Scientist: The target is a bacterial DUF4832 domain-containing protein, possibly just one domain of it: MKYIFAEALKWRVSSINGKSSPIPEEWRPLVDEWIKKMGYRYVLRTFSYPRVAAPRGELSFTSWWVNKGSSPIYREYPVAFRFRNSETTSRAVLANADIREWRPGDFLYDDTIHVPHIPEGEYLLEIALVTHPLWEEGVDPRPAIKLAIEGRTDEGWYPLGTIQLRNAY

The starting minibinder is: QRKRPKYDVRFLNKNGDTVDFPIEHLFEKDSEEEIEEITLEHAKKLAKKNGFILIEFELEEEN

This is the structural model for those sequences.
Amino acid sequence: MKYIFAEALKWRVSSINGKSSPIPEEWRPLVDEWIKKMGYRYVLRTFSYPRVAAPRGELSFTSWWVNKGSSPIYREYPVAFRFRNSETTSRAVLANADIREWRPGDFLYDDTIHVPHIPEGEYLLEIALVTHPLWEEGVDPRPAIKLAIEGRTDEGWYPLGTIQLRNAY
Amino acid sequence: QRKRPKYDVRFLNKNGDTVDFPIEHLFEKDSEEEIEEITLEHAKKLAKKNGFILIEFELEEEN
């Protein structure tokens, strides 16, 4: 059964029932799962960032991603970061990638984000692919896509490592 | 065994200045044999993209 659905995804989802045969309802959860897995699958392979930055400053990073799926994602899910420690969790900070351009294969993604105005200290830097701010007015972006790295929080964020936030003075 | 090996990576930029880009390997399903090769490949791609010369690539020791 899984092999048949995988082959259908290679031929595009719209042709999965080219013979006009309906999908049985009891298979719906499996079909939905395999369509998601076979469409796109983003893996963050390696990542590099400065271990010290300033609040309200800039943080430049480099990353290597792999789309192990058969197609790019259809909707725009921004790459986002947050800074978290025992006292503070920042709002999501959006980077500038349009992951609809991330076709199957390997790619480098380098960018710069603005570090939020939060207290100095040690933070865990976290990454996610999040909902677009324009989809739900008044709702903060939240993680939407699984990545293949360990440490996923209940909210769907993935840890990258620690960073020290220090003011320039 | 270390889950996220980190490499000290150093380049010379076009001005002859050194630039540090420590790179951490994150993908849990890469084999231990592949981790160094993959992380080195990222460093080489970064060098090529920016016109840098790679001059250091060493696994960072934990203190």

Colleague: All structures and binding effects here, however plausible, are predictions rather than measurements.

Scientist: Claim: the F27Y+K49R mutant binds better than the starting design. Agree or disagree?

Colleague: Agree, it is predicted to bind better and becomes the running best. The start has no reliable docking position. Now the binder's loop residue Tyr27 rests against the target's Val43, Arg45, Lys68 and Ala148, while its helix residue Arg49 touches target Leu108 and forms a salt bridge with Asp110. Either mutation, or both, could be responsible.

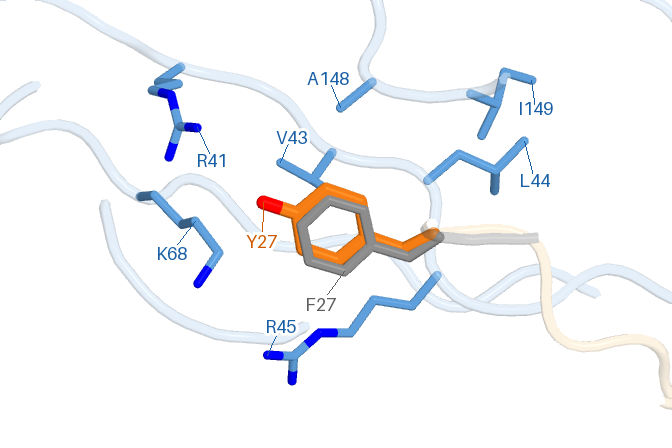
F27Y near target Val43, Arg45, Lys68 and Ala148, with the old side chain gray, the new one orange and target residues blue. These views use one predicted model apiece and draw its polar contacts as dashes; the discussion ignores those that don't recur across predictions.

Scientist: Is I23Q likely to hurt the interaction?

Colleague: Yes, the prediction is worse. Ile23, in the binder's second strand, packs against target Thr46, and with glutamine the placement becomes uncertain. A branched, nonpolar side chain may suit this strand better.

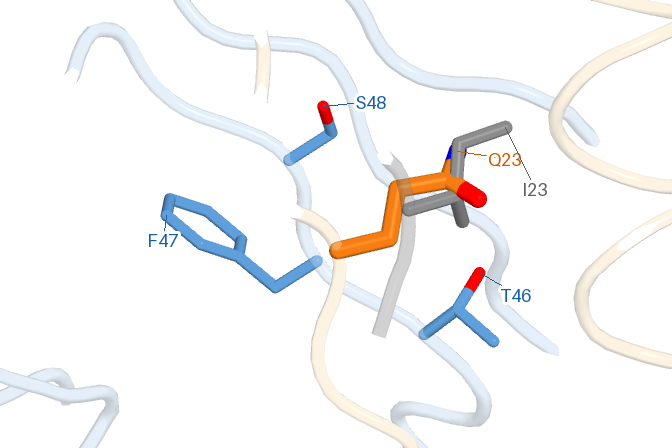
I23Q beside target Thr46, Phe47 and Ser48.

Scientist: Would you expect N50R to destabilise the complex?

Colleague: No, it is likely stabilised, and we keep the mutation. Asn50, on the binder's helix, has no lasting contact, whereas arginine just reaches target Thr62 and Asp110. Its length and positive charge may help, though such light contact explains little. Binder Ile23 also gains contact with target Ser48, while Tyr27 leaves Ala148.

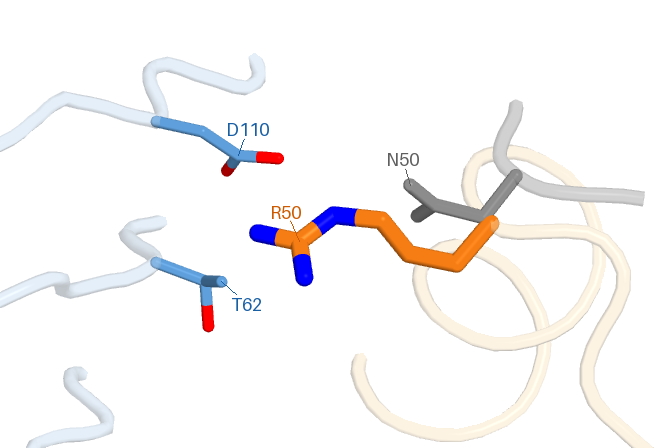
N50R with target Thr62 and Asp110.

Scientist: Suppose someone swaps in R4A. Is that an upgrade?

Colleague: No, a large predicted downgrade. The binder's loop residue Arg4 hydrogen-bonds to the backbone of target Glu150 and Pro159. Alanine's side chain cannot, and no dependable binding mode remains.

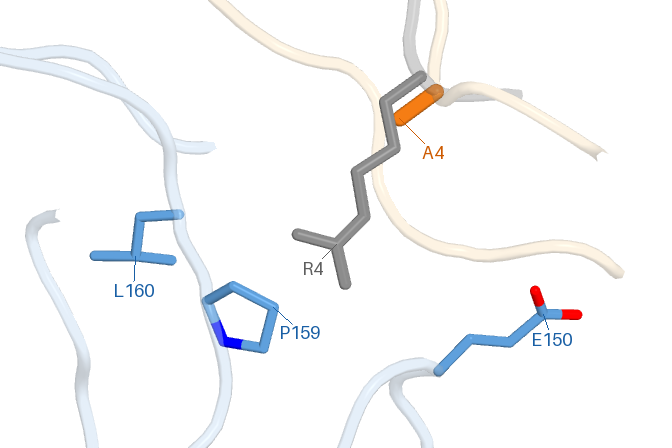
R4A near target Glu150, Pro159 and Leu160.

Scientist: Does the R4G mutant bind more or less avidly than the running best?

Colleague: Far less avidly, in the model. Glycine gives up the same hydrogen bonds, and the docking is again unreliable. Both results suggest that arginine anchors this end of the binder.

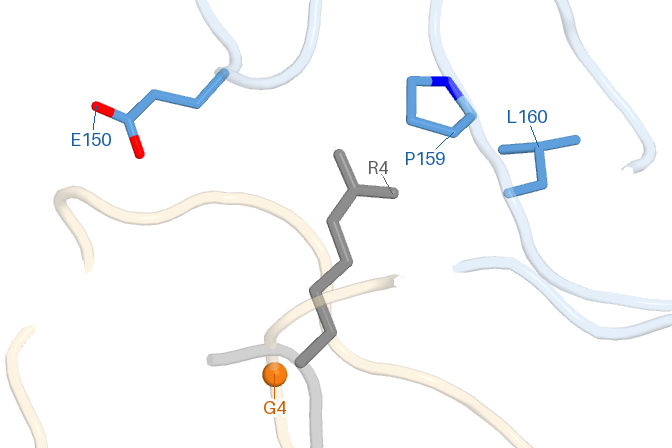
R4G near target Glu150, Pro159 and Leu160.

Scientist: Claim: R50Q improves on the running best. Agree or disagree?

Colleague: Disagree; it is predicted to bind worse. Glutamine still grazes target Asp110 but loses arginine's light touch on Thr62. Being shorter and neutral, it may fit less well beside that acidic residue.

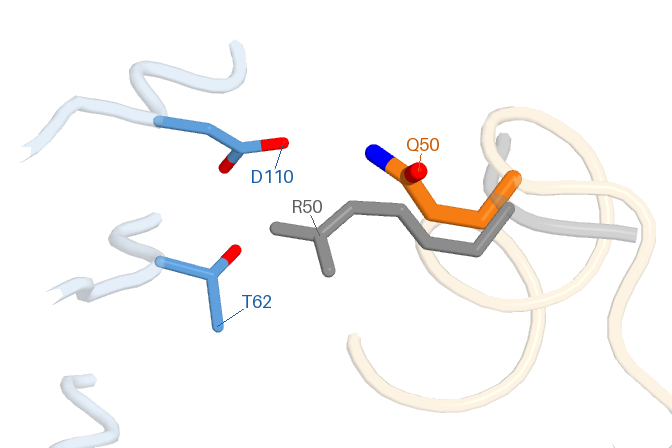
R50Q with target Thr62 and Asp110.

Scientist: Is F21N+K45R likely to harm binding?

Colleague: No, predicted binding stays about the same, so neither is kept. The binder's strand residue Phe21 loses its backbone hydrogen bond to target Ser48, and its helix residue Lys45 loses its packing on Leu108. Neither replacement finds a steady partner. The binder docks differently, however, so the tie doesn't show that those contacts are dispensable.

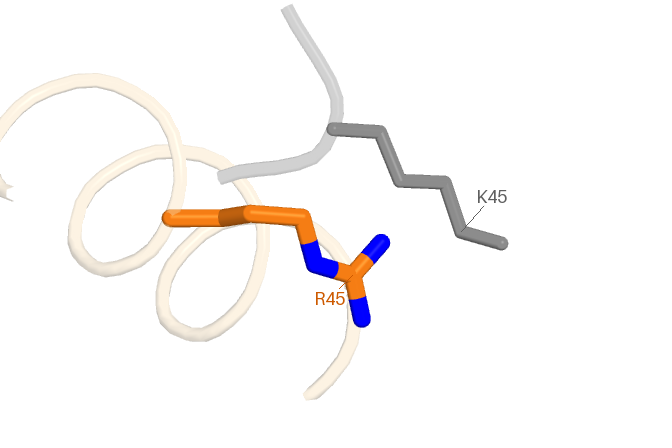
K45R, with the old binder laid onto the new pose and no target residue close enough to draw.

Scientist: Would E28A+D30Q destabilise the complex?

Colleague: Yes, the model has it greatly destabilised, with no trustworthy arrangement. In the binder's loop, Glu28 lies against target Glu150 despite their like charges, and Asp30 forms a salt bridge with target Arg45. Losing the bridge may outweigh any relief from repulsion, but the mutations aren't tested separately.

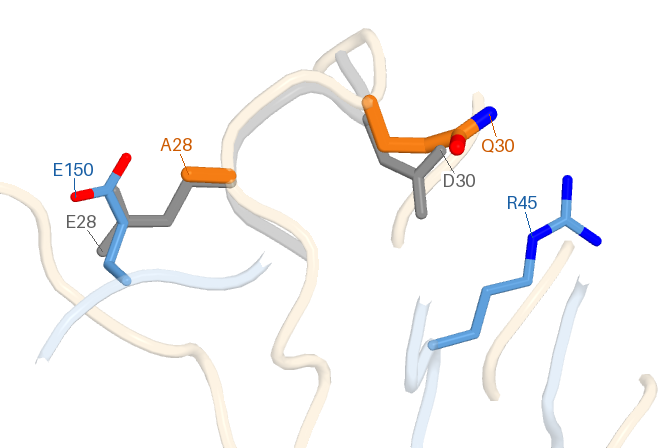
E28A+D30Q with target Arg45 and Glu150.

Scientist: Suppose we try L26E+R50A. An upgrade?

Colleague: No, a steep predicted downgrade that leaves the docking unresolved. The binder's loop residue Leu26 packs on target Leu44 and pairs with the backbone of Arg45. Glutamate brings charge to a nonpolar spot, while Ala50 removes arginine's reach toward target Thr62 and Asp110. Both could contribute.

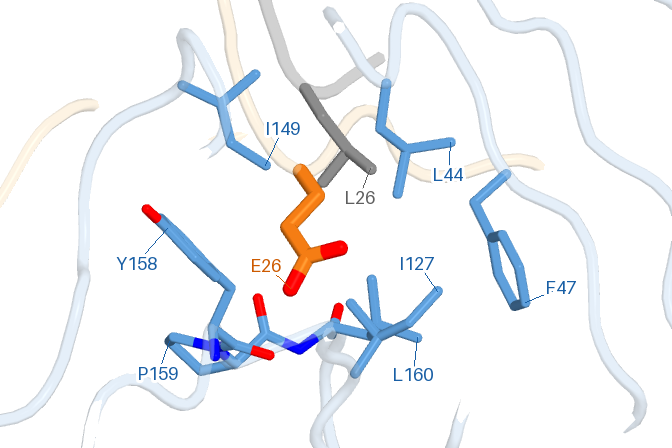
L26E, with the mutant laid onto the earlier pose, near target Leu44, Phe47, Ile149 and Leu160.

Scientist: Does L26D alone bind more or less avidly?

Colleague: Far less avidly, by prediction, and again without a settled position. Here an acid replacing Leu26 is enough by itself, probably because burying a carboxylate against target Leu44 is costly.

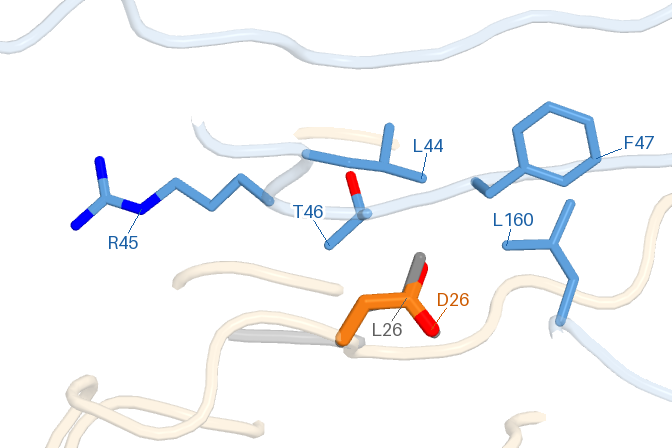
L26D among target Leu44, Arg45, Thr46, Phe47 and Leu160.

Scientist: Claim: the E60A mutant beats the running best. Agree or disagree?

Colleague: Disagree; its predicted binding is worse. Glu60, in a loop near the binder's end, forms a salt bridge with target Arg51. Alanine has neither the charge nor any steady contact.

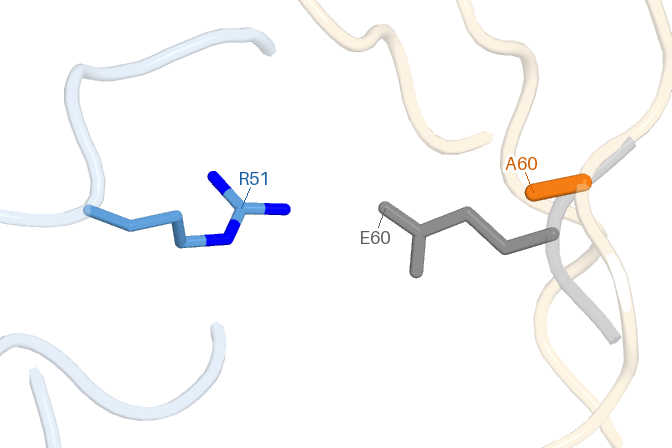
E60A opposite target Arg51.

Scientist: Is E60D likely to hurt the interaction?

Colleague: Yes, it is expected to. Aspartate keeps the charge, yet the bridge to target Arg51 still disappears. It is one carbon shorter, so reach seems to matter too.

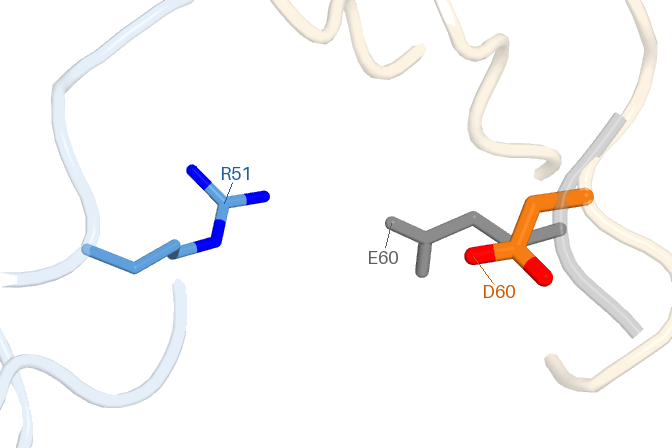
E60D opposite target Arg51.

Scientist: Would you expect P22V to destabilise the complex?

Colleague: No, it is predicted to be much more stable, and this becomes the running best. Pro22, in the binder's second strand, hydrogen-bonds through its backbone to target Ser48 and touches Arg51. Val22 instead packs on target Tyr49 and pairs with its backbone. Valine favors strands and has the backbone NH that proline lacks, which probably extends the pairing between the proteins.

Nearby, binder Asp20 gains a backbone bond with target Arg51, and Phe21 settles against Tyr49 and Pro50. Binder Lys6 no longer sits near the like-charged target Arg51, though the binder's Ile23 and His42 lose a contact with Thr46 and a hydrogen bond to Thr62, respectively.

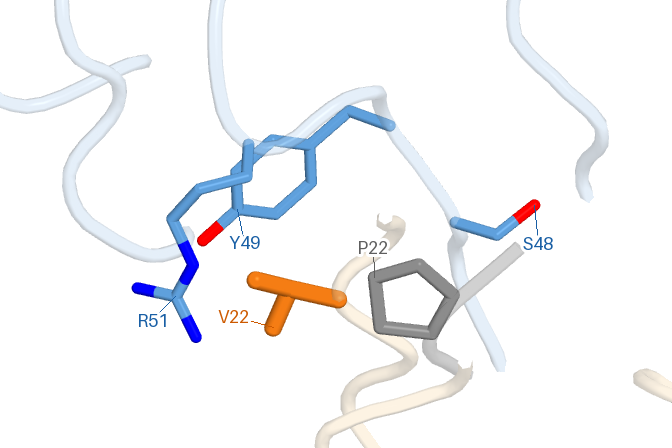
P22V beside target Ser48, Tyr49 and Arg51.

Scientist: Suppose F21L goes in. Is that an upgrade?

Colleague: No, more of a wash in the model, so Phe21 stays. Leucine covers target Tyr49 and Pro50 as phenylalanine does, suggesting that a ring is unnecessary. Elsewhere contacts trade off: binder Arg50 gains a hydrogen bond to target Thr62, for example, while Asp20 loses its bond with Arg51.

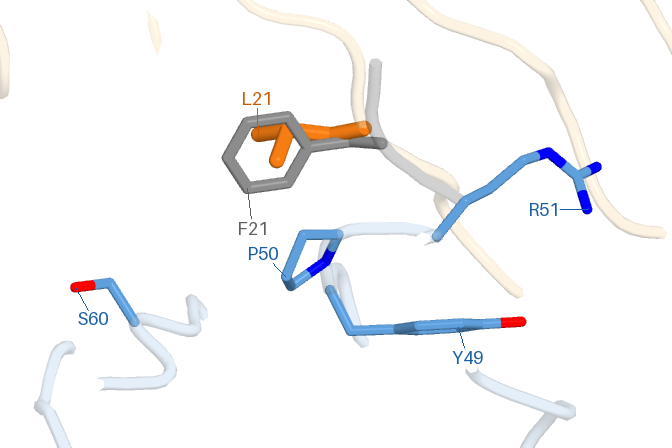
F21L near target Tyr49, Pro50, Arg51 and Ser60.

Scientist: Does R50T bind more or less avidly than the running best?

Colleague: Less avidly, the prediction says. Binder Arg50 now lies against target Ser60 and hydrogen-bonds to its backbone. Threonine, presumably too short, makes no lasting contact. The binder's Leu46 also leaves target Thr62, and its Asp20 loses the bond with Arg51.

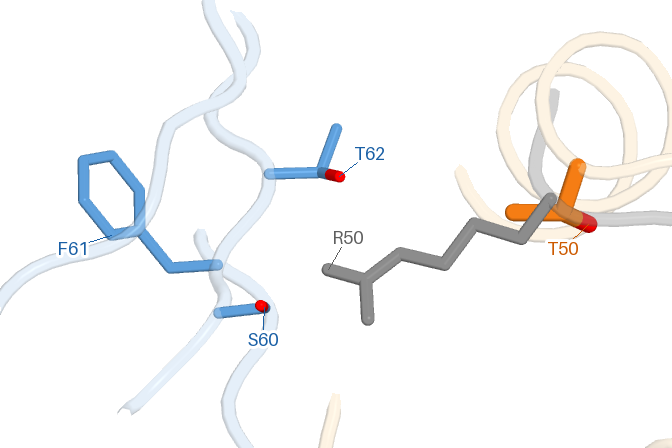
R50T near target Ser60, Phe61 and Thr62.

Scientist: Claim: the L26I mutant is a better binder. Agree or disagree?

Colleague: Disagree; it is predicted to be about equal, so Leu26 stays. Leucine nestles among target Leu44, Thr46, Phe47, Ile149 and Leu160. Isoleucine retains only Leu44 and Ile149 of these, but keeps the backbone bond with Arg45, and binder Tyr27 adds another there. Nonpolar character seems more important than exact shape.

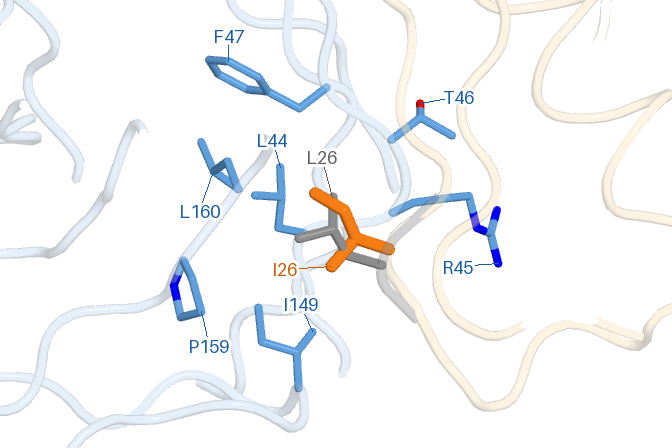
L26I among target Leu44, Arg45, Thr46, Phe47, Ile149 and Leu160.

Scientist: Is Y27F+H42Q likely to hurt binding?

Colleague: Yes, predicted binding is worse. Phe27 keeps tyrosine's contacts with target Val43 and Lys68 and adds Arg45. On the binder's helix, His42 hydrogen-bonds to target Thr46, Ser48 and the Thr62 backbone, and packs on Phe47 and Ser63 as well. Glutamine merely rests on Thr46 and Trp64, and the binder's Glu24, His25 and Glu41 lose contacts too. That points toward H42Q, although the pair can't prove it.

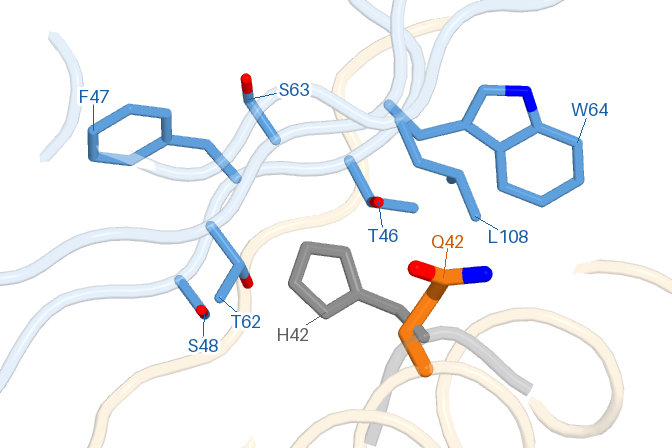
H42Q near target Thr46, Phe47, Ser48, Thr62, Ser63 and Trp64.

Scientist: Would I23M destabilise the complex?

Colleague: Yes, severely, according to the model. Methionine touches target Ser48 just as isoleucine does, so that contact doesn't explain it. Binder His42 shifts from target Ser48 toward Thr62 and Trp64, and Asp20 loses its backbone bond with Arg51. Like glutamine, methionine lacks isoleucine's branch near the backbone, which may steady the strand.

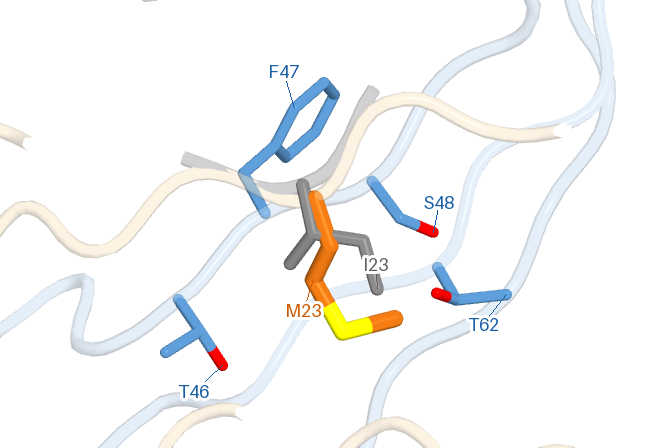
I23M near target Thr46, Phe47, Ser48 and Thr62.

Scientist: Which design comes out best overall?

Colleague: The one carrying P22V+F27Y+K49R+N50R, which has a confidently modelled interface and is predicted to bind far better than the start: QRKRPKYDVRFLNKNGDTVDFVIEHLYEKDSEEEIEEITLEHAKKLAKRRGFILIEFELEEEN

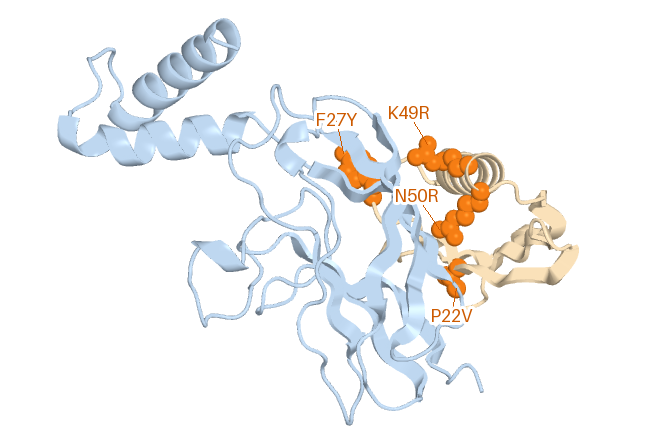
The final complex, with the target pale blue, the binder pale orange and side chains that differ from the start as orange spheres.

Scientist: What does this target want from a binder?

Colleague: The predictions favor a strand and adjoining loop that pair with the target's backbone from Arg45 to Arg51. On the binder, that means valine rather than proline at 22, branched isoleucine at 23, and nonpolar side chains such as phenylalanine or leucine at 21 and leucine or isoleucine at 26. Around this core they favor long charged residues: Arg4 reaching the backbone of target Glu150 and Pro159, Arg50 reaching Ser60, and Glu60 meeting Arg51.

The binder's His42 hydrogen bonds, its Tyr27 packing, and its salt bridges from Asp30 to target Arg45 and from Arg49 to target Asp110 also look useful, though these residues change only in pairs. The predictions argue against acids at binder position 26, glutamine or methionine at 23, and shorter side chains at 4, 50 and 60.